The surface this nanobody covers is mostly helical, with an adjoining loop, and mixes greasy side chains with polar and charged ones. It belongs to a TerB family tellurite resistance protein from a Bacteroidales bacterium. Every structure and outcome here comes from a model, not from an experiment.

Target sequence: MSLINYFDHHDKKASKEHFMHLIQVANADGVVDKSESDLLHRVGKRLGFTDPEIDMLIEKRDSKLYTPPFDLEERFHQLYDIVAMALADGIMFTSEVKIFKRLAIASNFNDEDTDRLLNLLVNGIKQNKSEDELFKTFKQKK

Starting nanobody: QVQLVESGGGLVQVGGSLRLSCVVSGSVFDDYIIGWYRQAPGKRREMVADIFSVGVTVYAGSVKGRFTISRDNAKKTSYLQMNNVKPEDTGVYYCRLVDDNIYWGQGTQVTVSS

Modelled complex:
């Protein structure tokens, strides 16, 4: 067994757990609409899931069984990860912006700050700033 | 003080093209987001496209591949190139700018006729 195959397997397992958190956020009101379903398929396929696997994961999750609360820094790291994945091919979709805003609100960020938070993350990631630097910058403005 | 002025709206045939412009006047932070929302009669205003100061773009799935957003930072202007337009693209198109604040233009009408 090669080290490459071992790491690929572990990356897919961690990616599946991360993707389940995205499904929980998208499904927070018990309904996954068309634009959210399209997002989950695009992100899931980028993470190595097939469309049937994504459909099955969406069907099996109750949005009211949301993931346990994380501290603010951990929830910020999830926002960072979503934006970093969305930027992987250099183009985002409005569905990715929508789920980002839902995750931000679910993570106790103010609704009116979500555009600024997204702007901070997009610009910072493209400028090669670390996630820790971005968190510190965010906290200074709040 | 900050004003967004849209232009370029009008009547366009199905399958045709139209280019919208949004000129920003007044002082804004350099790393602003600028983009376009639209509203059809009886519908909610929806995001169409955004462009970040670093060049990252956001598109609604319904316009990807047909519309192209760009910006000229020196002129503080955003452009929305609308190609292969469809009847469902009819609506009022609003320019939106985000820095520390959110600013909206007055809107420009786009009407797609068959």
């Amino acid at each position: 067994m090669s080290l490459i195959n071992y790491f690929d397997h572990h990356d897919k397992k961690a990616s599946k757990e991360h993707f389940m958190h995205l499904i929980q956020v998208a499904n927070a009101d018990g309904v996954v609409d068309k634009s959210e379903s399209d997002l989950l398929h695009r992100v899931g396929k980028r993470l190595g899931f097939t469309d049937p696997e994504i459909d099955m994961l969406i069907e099996k999750r109750d949005s009211k069984l949301y993931t346990p609360p994380f501290d603010l820094e951990e929830r910020f790291h999830q926002l960072y990860d979503i934006v970093a994945m969305a930027l992987a091919d250099g183009i985002m979709f409005t569905s990715e912006v929508k789920i980002f805003k839902r995750l931000a609100i679910a993570s106790n960020f103010n609704d009116e700050d979500t555009d600024r938070l997204l702007n901070l993350l997009v610009n910072g990631i493209k400028q090669n700033k670390s996630e820790d630097e971005l968190f510190k910058t965010f906290k200074q403005k709040k | 003080q900050v004003q967004l002025v849209e232009s370029g709206g009008g009547l366009v045939q199905v399958g045709g093209s139209l280019r919208l412009s949004c000129v920003v006047s007044g002082s804004v932070f350099d790393d602003y987001i600028i983009g376009w929302y639209r509203q059809a009669p009886g519908k909610r205003r929806e995001m169409v496209a955004d462009i970040f100061s670093v060049g990252v773009t956001v598109y609604a799935g319904s316009v990807k591949g047909r519309f192209t957003i760009s910006r000229d930072n020196a002129k503080k202007t955003s452009y929305l190139q609308m190609n292969n337009v469809k009847p469902e693209d009819t609506g009022v198109y609003y320019c939106r700018l985000v820095d520390d604040n959110i600013y909206w233009g007055q809107g420009t009408q786009v009407t797609v006729s068959s």

Numbering runs sequentially along each chain rather than by an antibody scheme. Each candidate makes substitutions in the incumbent, the best binder so far, and is compared with it.

What happens with three CDR2 substitutions, phenylalanine 52 to leucine, threonine 57 to valine and valine 58 to tyrosine?

Prediction: binding is greatly reduced, and the starting design stays. In the incumbent, Phe52 lies against target Leu118, Asn119 and Val122, Thr57 pairs backbones with target Met92, and Val58 nestles against the target's Met92, Phe93, Thr94 and Val97. Tyrosine may crowd that spot, but the candidate has no reliable pose in which to check.

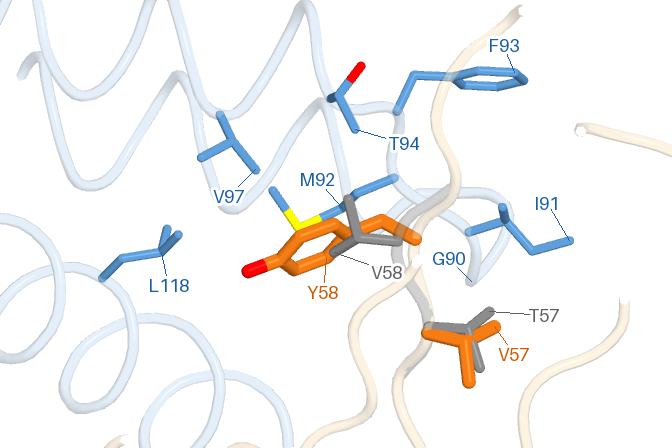
Valine 58 to tyrosine and threonine 57 to valine, laid onto the earlier pose near target Met92, Phe93 and Thr94, with old side chains gray, new ones orange and target residues blue. In every panel, a dashed line is a polar contact in that particular model; some don't hold up in repeat predictions, and the text doesn't count them.

What about isoleucine 33 to asparagine in CDR1, with serine 53 to alanine and tyrosine 59 to isoleucine in CDR2?

Prediction: binding is improved, and this becomes the incumbent. Ile59 keeps the backbone hydrogen bonds to target Met92 and Thr94 and adds packing against target Phe93. Position 33 loosens on target Asn119, position 53 still only grazes target Asn123, and binder Lys64 leaves target Ile91. The new hydrophobic contact may help, though no substitution is tested alone.

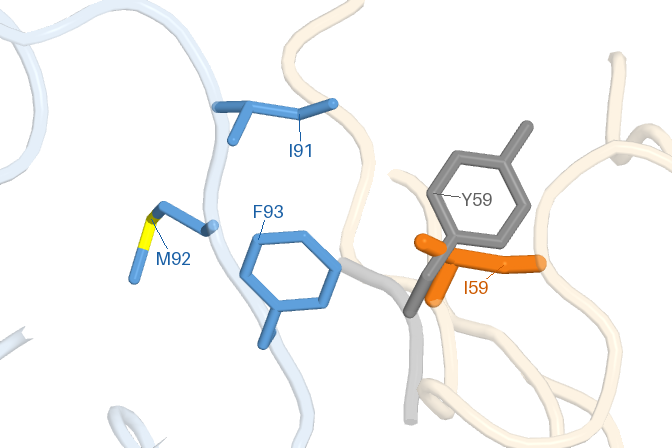
Tyrosine 59 to isoleucine, beside target Ile91, Met92 and Phe93.

How does valine 54 to isoleucine, in CDR2, fare by itself?

Prediction: it comes out far behind. Val54 sits against target Asn123, Lys126 and Gln127, whereas the isoleucine version cannot be placed with confidence. The difference is a single carbon, which suggests little spare room here.

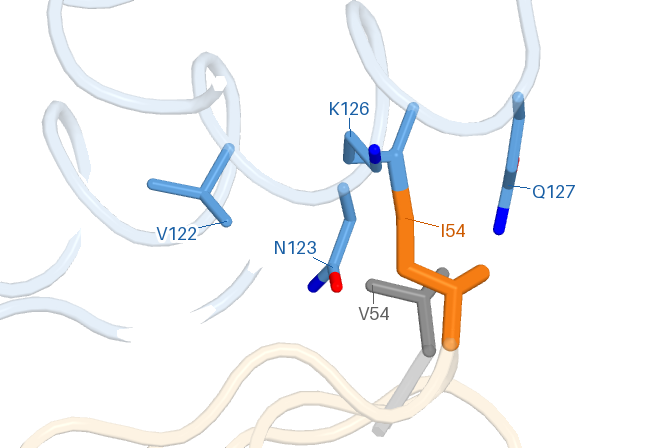
Valine 54 to isoleucine, beside target Asn123, Lys126 and Gln127.

What does phenylalanine 52 to tyrosine do?

Prediction: it strengthens binding and is carried forward. The ring still covers target Leu118, Asn119 and Val122, though it no longer reaches Asn123. A hydroxyl may suit this partly polar patch, but it shows no hydrogen bond, so the contacts leave the gain unexplained.

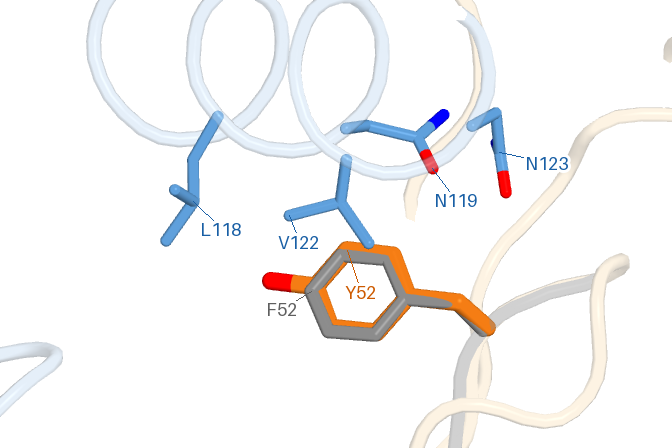
Phenylalanine 52 to tyrosine, beside target Leu118, Asn119, Val122 and Asn123.

And isoleucine 102 to proline, in CDR3?

Prediction: binding is sharply reduced. Ile102 rests on target Asp115, while proline finds no lasting partner. Binder Asp31 also loses its backbone hydrogen bonds to target Asn119 and Asn123, although binder Asn33 gains a bond to Asn119. Proline restricts the backbone and may reshape the loop, shifting the whole pose.

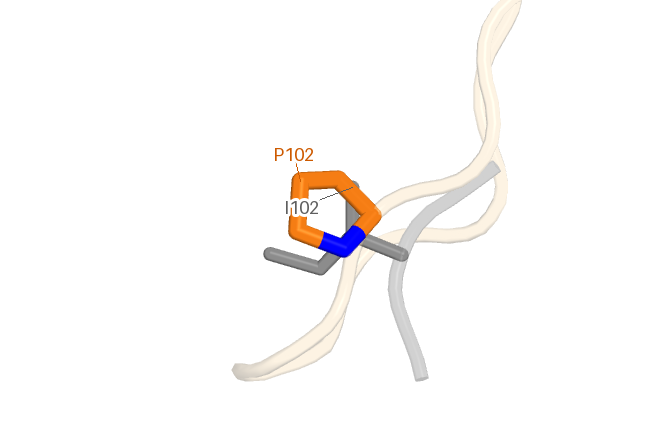
Isoleucine 102 to proline, with the old binder laid onto the new pose.

What follows from asparagine 33 to methionine, tyrosine 52 to phenylalanine and valine 54 to serine?

Prediction: the candidate comes out behind. Positions 33 and 52 keep their partners. Ser54, however, touches only target Lys126, giving up valine's packing on Asn123 and Gln127 and its backbone hydrogen bond to Asn123. Serine may be too small, but undoing the favorable tyrosine could also contribute.

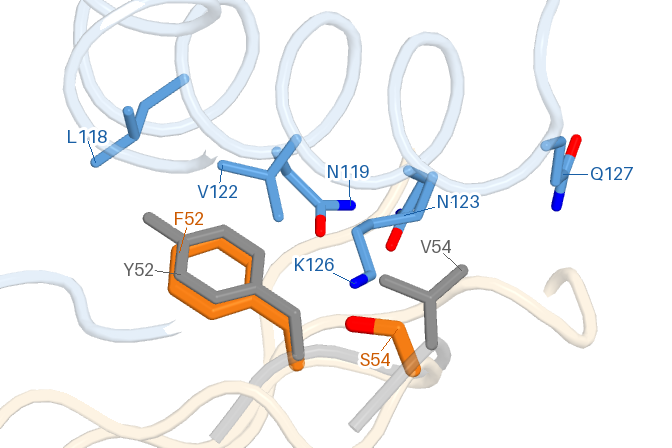
Tyrosine 52 to phenylalanine and valine 54 to serine, near target Asn119, Val122, Asn123 and Lys126.

How do asparagine 33 to leucine, tyrosine 52 to glutamate and isoleucine 102 to serine fare together?

Prediction: they weaken binding considerably, and no dependable pose emerges. In the incumbent, positions 33 and 102 touch target Asn119 and Asp115, respectively. Glutamate would replace the ring on target Leu118 and Val122 with a charge, which is plausibly costly because charges resist burial against hydrocarbon.

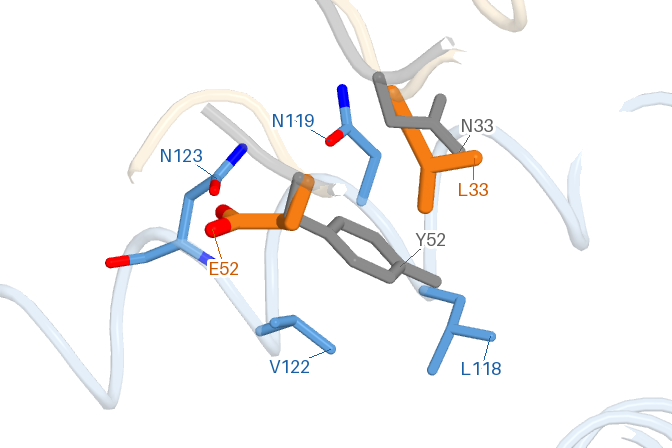
Tyrosine 52 to glutamate and asparagine 33 to leucine, laid onto the earlier pose near target Leu118, Asn119 and Val122.

What of tyrosine 52 to valine and valine 56 to isoleucine in CDR2, with valine 98 to tyrosine in CDR3?

Prediction: binding is much reduced. The ring at 52 is gone, while larger side chains replace Val56, which meets target Leu87, Val122 and Lys126, and Val98, which meets target Asp115. Either a gap or crowding could be responsible, and the pose is too uncertain to tell.

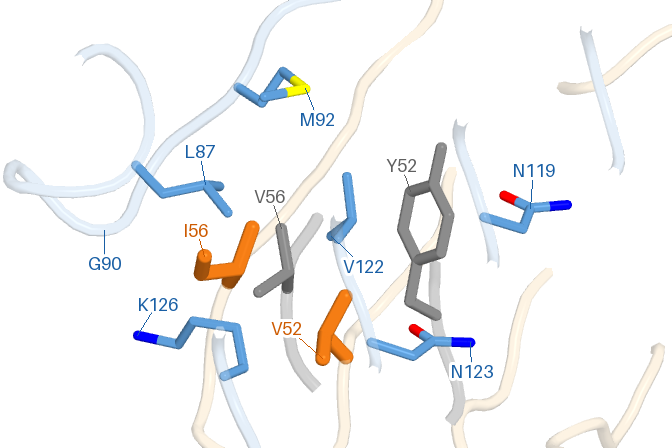
Valine 56 to isoleucine and tyrosine 52 to valine, near target Leu87, Asn119, Val122 and Lys126.

Where do tyrosine 32 to leucine in CDR1, valine 54 to isoleucine and aspartate 100 to glutamate in CDR3 leave the design?

Prediction: far behind, without a trustworthy pose. In the incumbent, Tyr32 merely brushes target Asn119, and Asp100 lies against target Lys141. Glutamate preserves that charge, whereas Ile54 has already fared badly alone and may be enough to explain the loss.

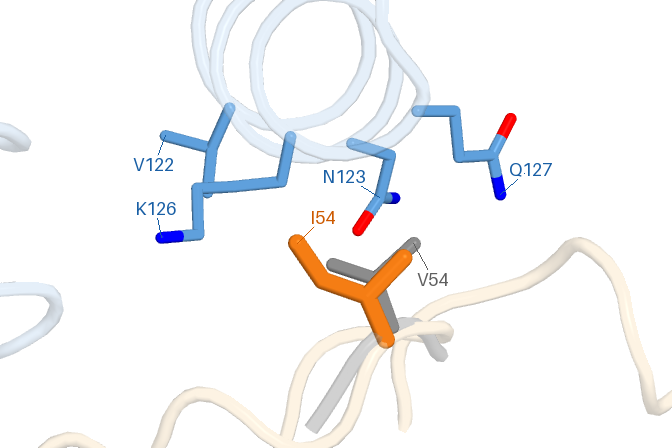
Valine 54 to isoleucine, near target Val122, Asn123, Lys126 and Gln127.

What if tyrosine 32 to leucine comes with arginine 96 to lysine and aspartate 99 to serine, both in CDR3?

Prediction: binding is heavily reduced. Arg96 forms a salt bridge with target Asp115, despite the like charge of target Lys101 nearby. None of the new residues holds a stable contact, binder Val98 leaves Asp115, and binder Asp31 loses its backbone bonds. Lysine keeps the charge but may lack the necessary reach.

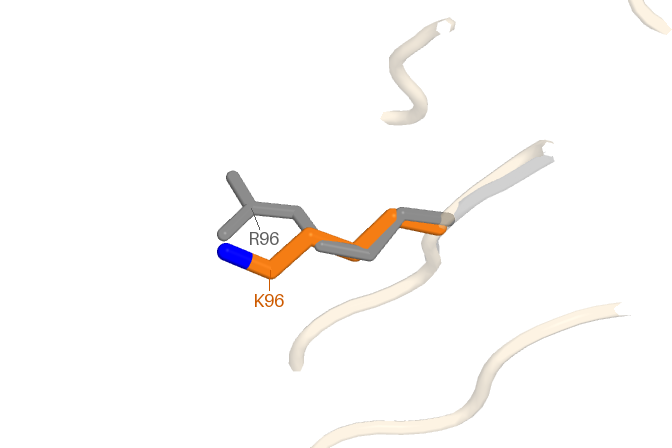
Arginine 96 to lysine, with the old binder laid onto the new pose.

What does aspartate 99 to glutamate do on its own?

Prediction: it weakens binding greatly. Asp99 only skims target Arg116 and Asn119, and glutamate settles against neither. Binder Asp31 again loses its backbone bonds to target Asn119 and Asn123. The shorter side chain may therefore matter mainly for the shape of the binder's loops.

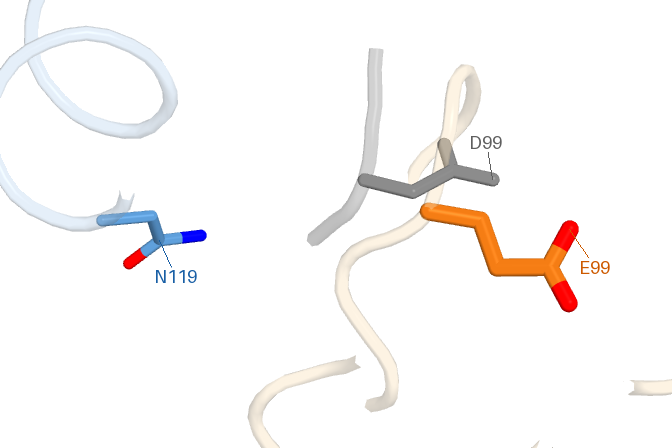
Aspartate 99 to glutamate, beside target Asn119.

And threonine 57 to serine?

Prediction: this candidate falls far behind. Ser57 retains the backbone hydrogen bond with target Met92 and even adds one with target Gly90, so the contacts do not account for the result. Threonine's branched side chain may help hold this strand in shape.

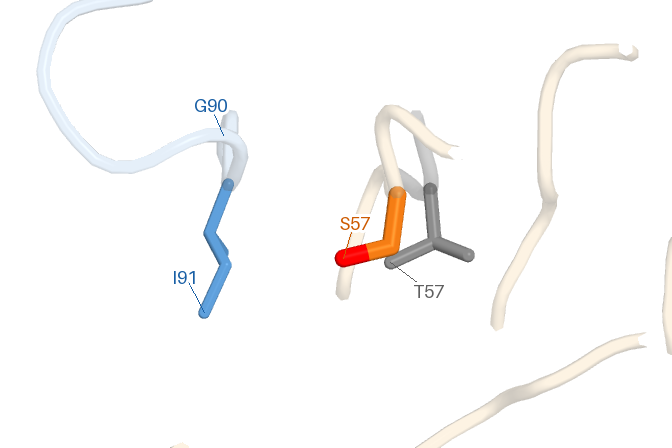
Threonine 57 to serine, beside target Gly90 and Ile91.

What comes of asparagine 33 to arginine, valine 56 to isoleucine and valine 58 to leucine?

Prediction: binding is greatly reduced, with no credible pose. The incumbent's Asn33 touches target Asn119, while its valines flank target Val122 and Val97. Enlarging both valines may overfill the hydrophobic patch, but arginine's effect cannot be separated from theirs.

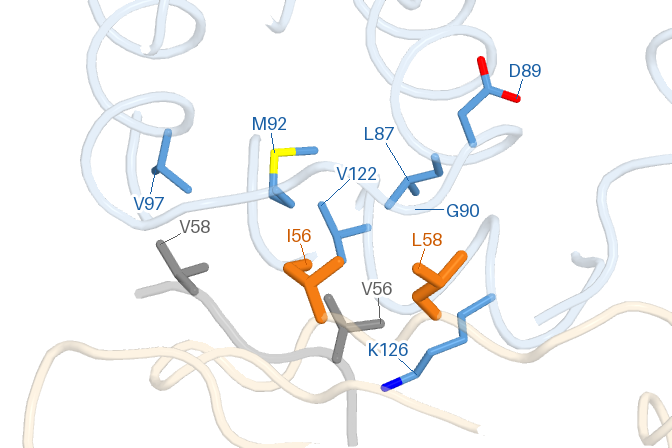
Valine 56 to isoleucine and valine 58 to leucine, near target Leu87, Met92, Val97 and Val122.

How does the design respond to tyrosine 32 to arginine, threonine 57 to arginine and isoleucine 102 to leucine?

Prediction: it comes out far behind. Arg57 still pairs backbones with target Met92, but Arg32 finds no steady partner and Leu102 loses target Asp115. As with proline at 102, binder Asp31 loses its backbone bonds while binder Asn33 bonds to target Asn119, suggesting a similar shift in pose.

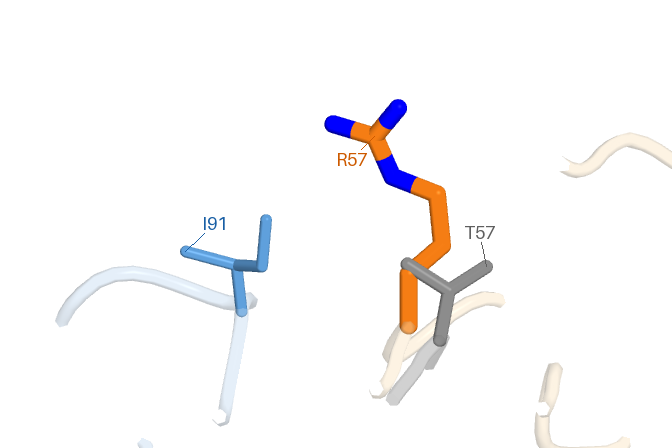
Threonine 57 to arginine, beside target Ile91.

What about tyrosine 52 to leucine, valine 58 to tryptophan and aspartate 99 to asparagine?

Prediction: together they weaken binding severely, leaving the pose unresolved. Leucine removes the ring from target Leu118 and Val122, tryptophan needs far more space than valine beside target Met92 and Val97, and position 99 loses its charge. Any of these could contribute.

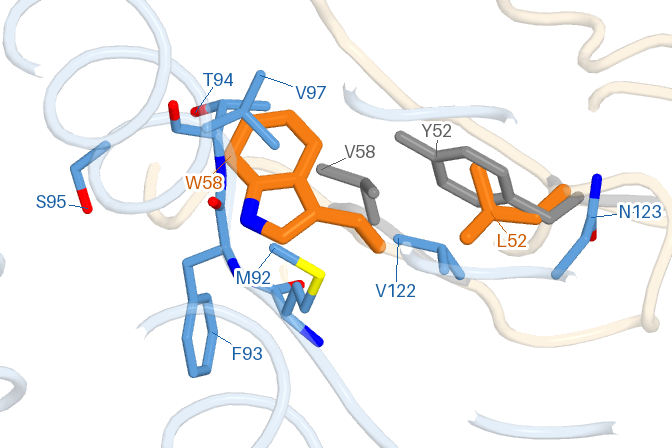
Tyrosine 52 to leucine and valine 58 to tryptophan, laid onto the earlier pose near target Met92, Thr94, Val97 and Val122.

What results from asparagine 33 to arginine, tyrosine 52 to phenylalanine and valine 56 to threonine?

Prediction: binding is improved, and this becomes the incumbent. Where asparagine simply touched target Asn119, Arg33 also hydrogen-bonds to it and engages target Asp115 through a salt bridge and a backbone hydrogen bond. Binder Val98 gains a backbone bond to Asn119. Phe52 keeps the ring's contacts, while Thr56 retains target Val122 but loses Leu87 and Lys126. Arginine is the likeliest contributor, though unproven, and its earlier poor showing may reflect the enlarged valines that accompanied it.

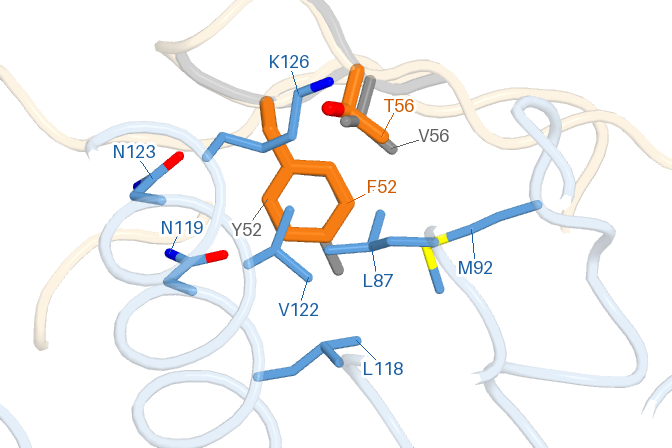
Tyrosine 52 to phenylalanine and valine 56 to threonine, near target Leu87, Leu118, Val122 and Lys126.

This candidate is the best overall, far ahead of the start in the prediction and with a confidently modelled interface. Its net substitutions are isoleucine 33 to arginine, serine 53 to alanine, valine 56 to threonine and tyrosine 59 to isoleucine.

Final nanobody: QVQLVESGGGLVQVGGSLRLSCVVSGSVFDDYRIGWYRQAPGKRREMVADIFAVGTTVIAGSVKGRFTISRDNAKKTSYLQMNNVKPEDTGVYYCRLVDDNIYWGQGTQVTVSS

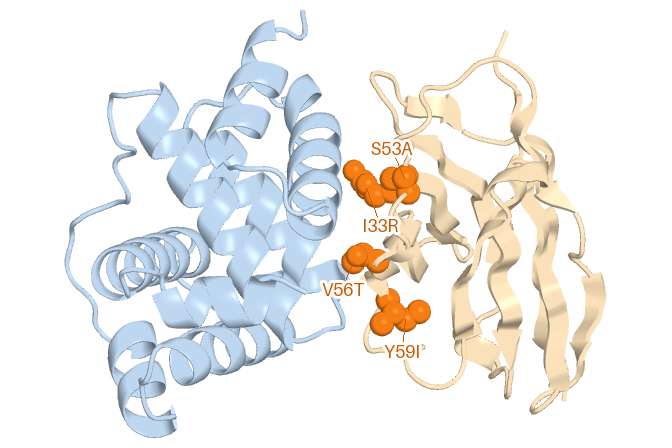
The whole final complex, with the target pale blue, the binder pale orange and side chains that differ from the start as orange spheres.

What, then, does this target want? The predictions favor a closely fitted CDR2: an aromatic ring at 52 over target Leu118 and Val122, valine at 54 and 58, a compact residue at 56, threonine at 57, and isoleucine at 59, with its backbone bonded to the target and its side chain on target Phe93. They also favor arginines at binder positions 33 and 96 facing target Asp115, and aspartate at 100 facing target Lys141, with the binder's Asp99 and Ile102 left in place.

The predictions argue against isoleucine at 54, serine at 57, glutamate at 99 and proline at 102, each costly alone. Removing the ring at 52 or enlarging 56 or 58 also looks unfavorable, though those substitutions appear only in combination. On this surface, even a conservative substitution can greatly reduce predicted binding.